Client: What is the target, and where does the binder sit?

Consultant: It is a universal stress protein, or possibly one domain of it, from a Candidatus Bathyarchaeota archaeon. The site combines its last strand with a largely hydrophobic surface formed by its N-terminal region and nearby helices.

Client: The target sequence is: MDVFQTMFRRIMVATDGSPASEKAIEVAARLKLLIKESEVTVIHVSEPLPKVALKQGAENSHGIVVIPDSARADLVREKDEILEKARIMAEGIGIRVKLRSRTGDPASTIIDEAEKLGCDLIIIGGRGYGGFKNILGSVTTKVVNKFKGSVLVVK

The starting design, an 86-residue minibinder, is: SVARVLPELRRFVSPEVFAALRRFLPRASVEVDDDGYLYLRRSARSPDGDELELYFKAKGTPQSFLAALIVALILFEAFRRRRRRR

Computed backbone of the complex, before any changes:
């Protein structure tokens, strides 16, 4: 399968820890087993300062919002857990993946990072019609519409 | 349409792979947009009732189309062989 082995050499898979994104990781890992020279990068993108952390913040005397250390630690732990679970899943299937954590708008950040790495495929979880994972639905739609390479949506 | 794409794939794959693609493609939806992107959609249900749906956007060269089809075929076959954990 010579043409098959020259395609999809750099693959990015996006995860938010949801079941759909975990299916996407499984699909990416299985694809790596077929295309052994391929590189798989798992990306998680966090939005800046989630609303929960901002509600926990207090202003100092200069009007600057100060977020408690405990709220900050919780946010870091969640990000670490999502990517660590992705690594464990991929290793359980028999492949190693690169991990990336970023902050920003999820769709544009996924696309920008994929372009920087020269990825020719993004794998991302979607939702079916009437699904309940709205964040992934809107992110997935933007990635499909705006990434100029190939996109594989896993539902 | 699937009927127009399938014969052109014969010369790029072995007879065994072509036969598998011939069985796979009638159950798939294939569309091409004005910019030349190919969209391949296919769903499958495991014997245990789990469902997998793949929606594949690929830039339209014959090689990209073939790679997308082969990837979908192999992933679909691997999913069909999964056992429900109970």
């Amino acid at each position: 399968m010579d043409v098959f082995q020259t395609m999809f050499r750099r693959i990015m898979v996006a995860t938010d820890g949801s079941p759909a994104s975990e299916k996407a990781i499984e699909v990416a890992a299985r694809l790596k087993l077929l295309i052994k020279e391929s590189e798989v990068t798992v990306i998680h993108v966090s939005e800046p300062l989630p609303k929960v952390a901002l509600k926990q913040g207090a202003e100092n005397s200069h009007g600057i919002v100060v977020i408690p250390d405990s709220a900050r630690a919780d946010l870091v732990r969640e990000k670490d857990e999502i990517l660590e679970k992705a690594r464990i899943m991929a290793e359980g299937i028999g492949i190693r993946v690169k991990l990336r954590s970023r902050t920003g708008d999820p769709a544009s950040t996924i696309i920008d990072e994929a372009e920087k790495l020269g990825c020719d495929l993004i794998i991302i979880g979607g939702r079916g019609y009437g699904g309940f994972k709205n964040i992934l639905g809107s992110v997935t739609t933007k990635v499909v519409n705006k990434f100029k390479g190939s996109v594989l949506v896993v539902k | 349409s699937v009927a127009r794409v399938l014969p052109e794939l014969r010369r790029f794959v072995s007879p065994e792979v072509f036969a598998a693609l011939r069985r796979f493609l009638p159950r798939a939806s294939v569309e091409v947009d004005d910019d030349g992107y190919l969209y391949l959609r296919r769903s499958a249900r495991s014997p245990d009732g789990d469902e997998l749906e793949l929606y594949f956007k690929a830039k339209g060269t014959p090689q990209s189309f073939l790679a997308a089809l082969i990837v979908a075929l192999i992933l679909f076959e691997a999913f069909r062989r999964r056992r429900r954990r109970r």

How do they fit together?

Consultant: The binder's third strand pairs with the target's last strand, while its third helix covers target residues including F4, F8 and L31. All structures and binding effects here are computed, not measured.

Client: What does the swap L66A in that helix do?

Consultant: Predicted affinity is higher, and this variant becomes the baseline. The leucine makes no lasting target contact, and alanine only grazes the target's V3. That hardly explains the gain, though a small, helix-friendly residue may fit more easily.

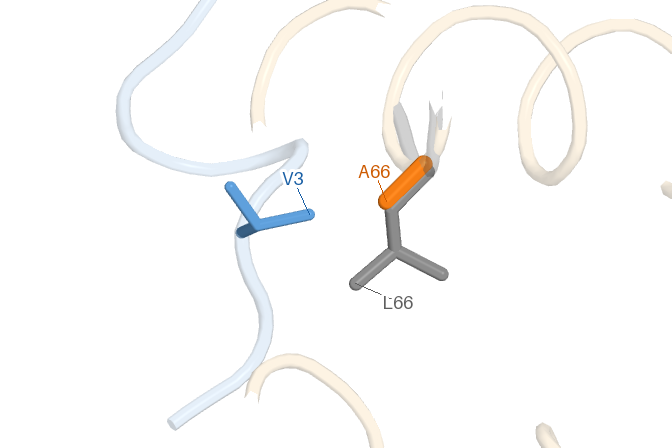
L66A near the target's V3, with the old side chain gray, the new one orange and target residues blue. Here and below, any dashes link polar atoms that lie close in one sampled model; the text goes by what most predictions agree on, which may be fewer bonds.

Client: And A66Y at the same position?

Consultant: It is predicted to bind more weakly, so alanine stays. Tyrosine brushes the target's V3 just as alanine does, apparently adding bulk without useful contact.

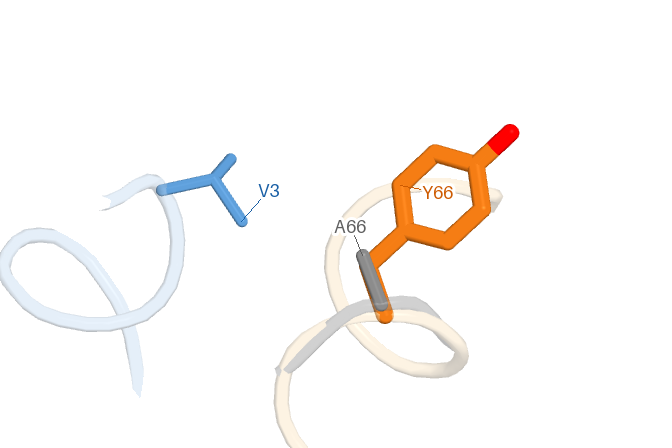
A66Y beside the target's V3.

Client: What about A67I/V71D, further along the helix?

Consultant: The modelled interaction gets far weaker. In the baseline, A67 nestles against the target's F4, M7 and F8, and V71 against F8 and L31. The pose now shifts, leaving isoleucine without a lasting contact and aspartate against M7 and F8. Despite some new contacts, hydrogen bonds to the target's K148 and K23 disappear. Charge on a greasy surface is probably costly, but the two swaps' effects cannot be separated.

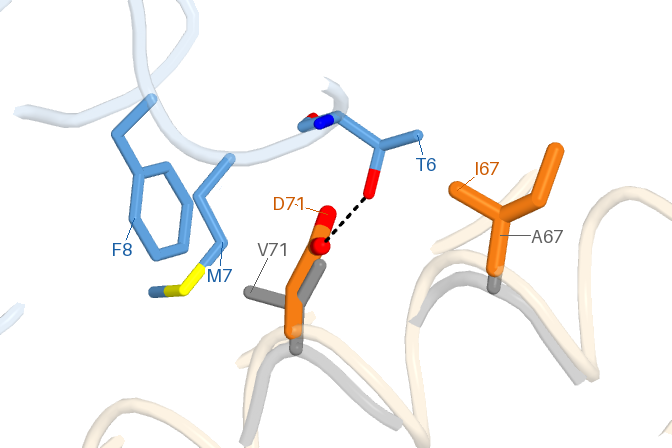
A67I/V71D with the target's T6, M7 and F8, the old binder overlaid on the new pose.

Client: How does A78I fare?

Consultant: Predicted affinity is about the same, and the baseline stands. Isoleucine reaches the target's R30, which alanine does not, while the binder's F12 loses contact with the target's V3.

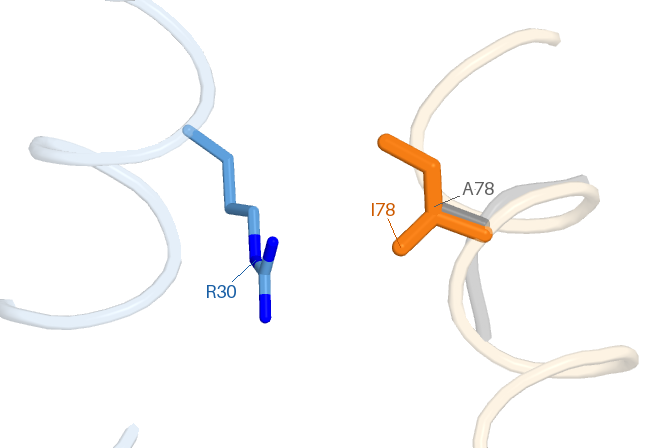
A78I next to the target's R30.

Client: And R82Y, near that helix's end?

Consultant: That is expected to hurt. Arginine forms a salt bridge with the target's E26, despite lying near the like-charged R30. Tyrosine only skims R30, and the binder's F12 contact goes too. Losing the bridge seems to outweigh any relief from repulsion.

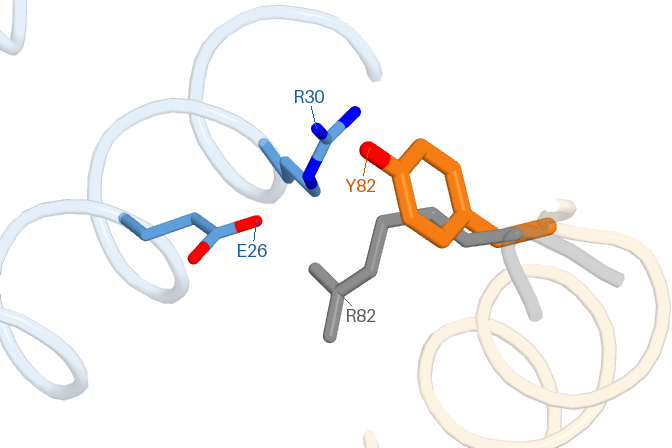
R82Y with the target's E26 and R30.

Client: What happens with F56E, in the pairing strand?

Consultant: The variant is far less likely to bind, by the model, and cannot be placed reliably on the target. Phenylalanine rests against the target's F8, L121 and L152. Glutamate would bring a charge into that hydrophobic cluster, probably removing a central anchor.

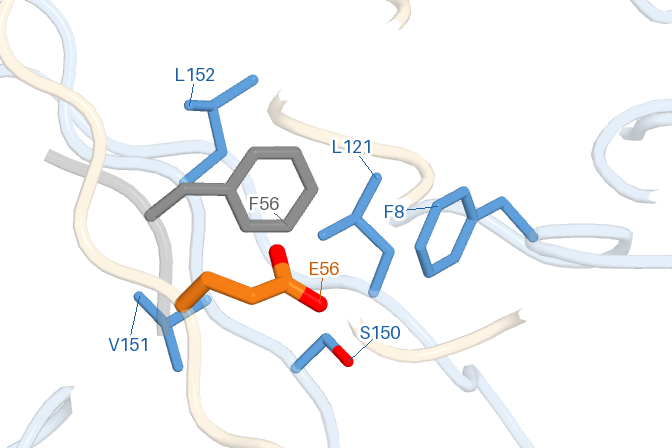
F56E overlaid on the earlier design's pose, with the target's F8, L121, S150, V151 and L152.

Client: What does A66P do?

Consultant: The modelled interaction gets weaker. The light touch on the target's V3 vanishes, although the binder's L75 gains contact with the target's L31. Proline lacks a backbone hydrogen-bond donor and may distort the helix, so alanine stays.

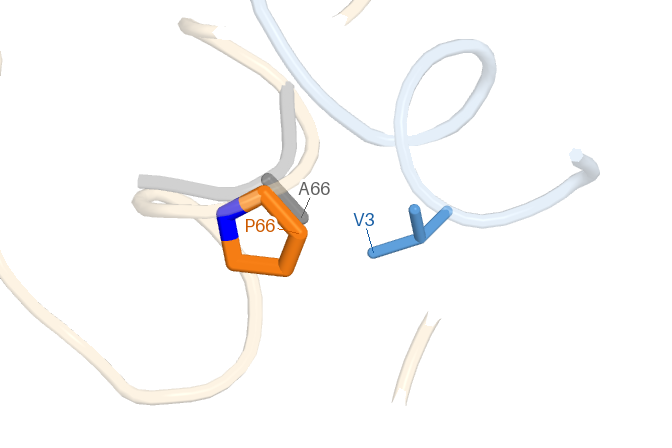
A66P near the target's V3.

Client: How about K57L, in the strand?

Consultant: Predicted affinity is lower. Leucine keeps the backbone pairing with the target's V151 and the contact with V144, but cannot make lysine's hydrogen bonds to the backbone of V144 and F147. That loss is a likely cause. Elsewhere, the binder's V17 gains a contact, while its F12 and Y37 lose theirs.

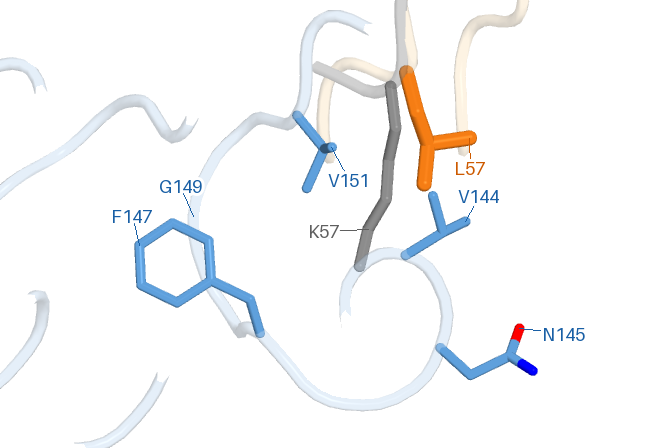
K57L among the target's V144, N145, F147, G149 and V151.

Client: And K59R, two residues along?

Consultant: It is expected to make little difference and is not kept. Both residues make a backbone hydrogen bond with the target's S150. Arginine also leans on G149, while the binder's F12 slips off the target's V3.

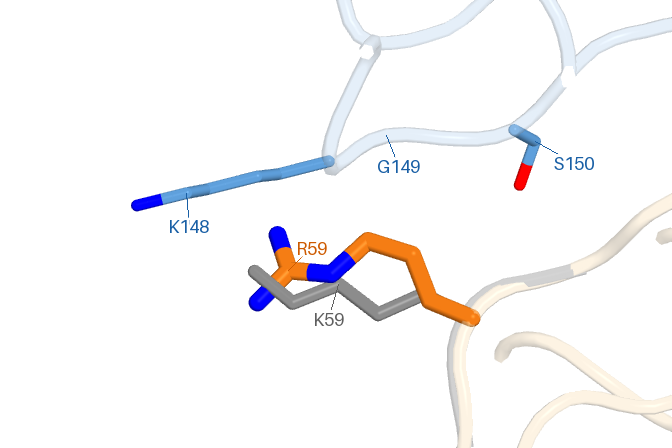
K59R beside the target's K148, G149 and S150.

Client: What comes of S64F/A67F in the third helix?

Consultant: This variant is predicted to bind more weakly. F64 lies against the target's M7 and F8, where serine only brushes M7. F67 keeps alanine's contacts with F4 and M7 but loses F8. Two rings may crowd this surface, though neither swap can be blamed alone.

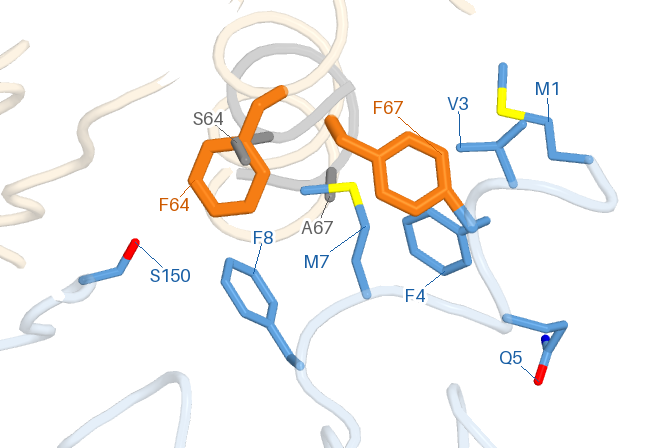
S64F/A67F with the target's M1, V3, F4, Q5, M7, F8 and S150.

Client: What about E51K/E53D in the strand?

Consultant: The modelled interaction is essentially unchanged, so the baseline holds. Position 51 keeps its backbone hydrogen bond to the target's K23 despite the reversed charge. Aspartate at 53 loses the salt bridge to the target's K155 but still pairs with its backbone, suggesting that the backbone matters more here.

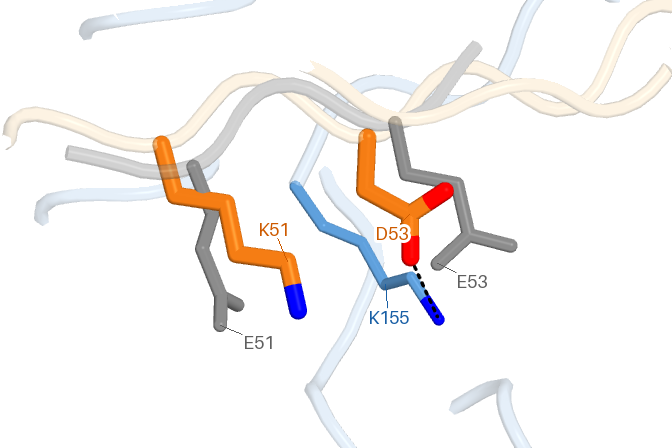
E51K/E53D with the target's K155.

Client: And Y55L/A72M?

Consultant: Predicted affinity is far higher, and this becomes the baseline. In the strand, leucine pairs with the target's V153 and rests against it just as tyrosine does. In the helix, neither alanine nor methionine at 72 makes lasting target contact, and the binder's F12 contact is lost. The contacts do not explain the gain. Better packing within the binder is possible, but neither swap can be credited alone.

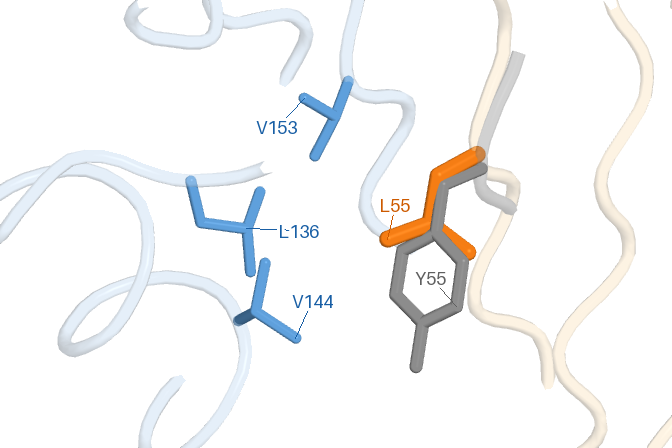
Y55L with the target's L136, V144 and V153.

Client: What does I70T do in the helix?

Consultant: It is expected to help, and is carried into the baseline. Threonine keeps isoleucine's contact with the target's F4. Elsewhere, the binder's F12 regains contact with the target's V3 and pairs with its backbone, while the binder's S14 makes a backbone hydrogen bond with the target's D2. The smaller side chain may let the target's N-terminus settle against the binder.

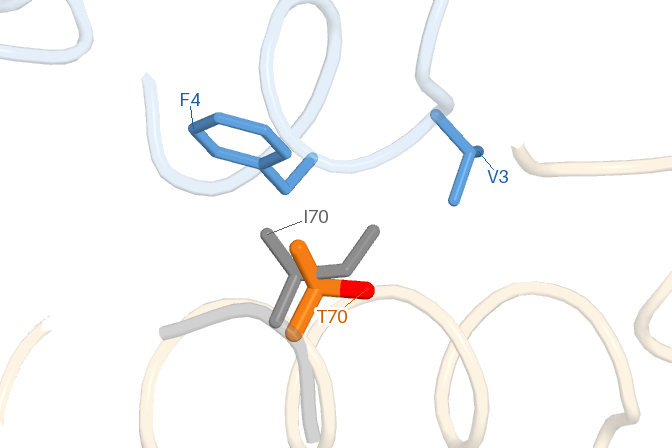
I70T beside the target's V3 and F4.

Client: How does Q63E, earlier in that helix, compare?

Consultant: It is predicted to bind about as tightly, so glutamine stays. Glutamate sits more fully against the target's V3 and M7, which glutamine only grazes, with no evident benefit.

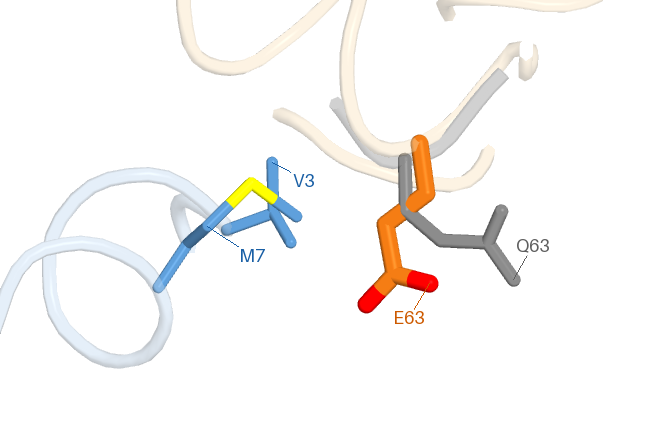
Q63E with the target's V3 and M7.

Client: And E51D?

Consultant: Predicted affinity holds level, and the baseline is unchanged. The hydrogen bond to the target's K23 persists, as it does with lysine at 51, consistent with a bond made by the binder's backbone.

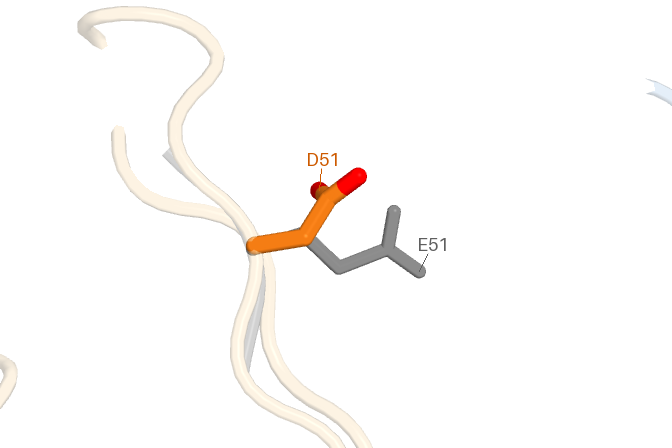
E51D, with no target residue close enough to be drawn.

Client: Which design is best overall?

Consultant: The one carrying Y55L/L66A/I70T/A72M, which is predicted to bind far more tightly than the start, with a confidently modelled interface. Its sequence is: SVARVLPELRRFVSPEVFAALRRFLPRASVEVDDDGYLYLRRSARSPDGDELELLFKAKGTPQSFAAALTVMLILFEAFRRRRRRR

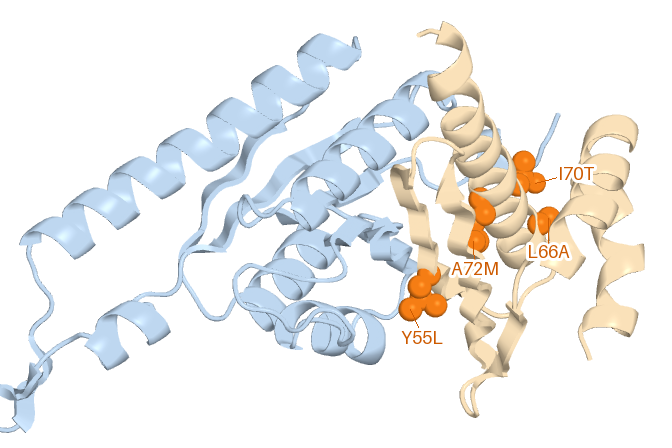
The final complex, with the target pale blue, the binder pale orange and side chains that differ from the start as orange spheres.

Client: So what does this target want from a binder?

Consultant: The predictions favor a strand that pairs with the target's V151, V153 and K155. On that strand, they favor a hydrophobic anchor like F56 against the target's F8, L121 and L152, and a hydrogen-bond donor like K57 reaching the backbone of V144 and F147. L55 with M72 is favored as a pair, while 51, 53 and 59 tolerate the charged alternatives tried.

On the helix, they favor small A67 and hydrophobic V71 over the target's F4 and F8, alanine at 66, threonine at 70, and a positive charge at 82 facing the target's E26. They argue against charge in the hydrophobic patch, proline or bulk at 66, and paired aromatic rings at 64 and 67.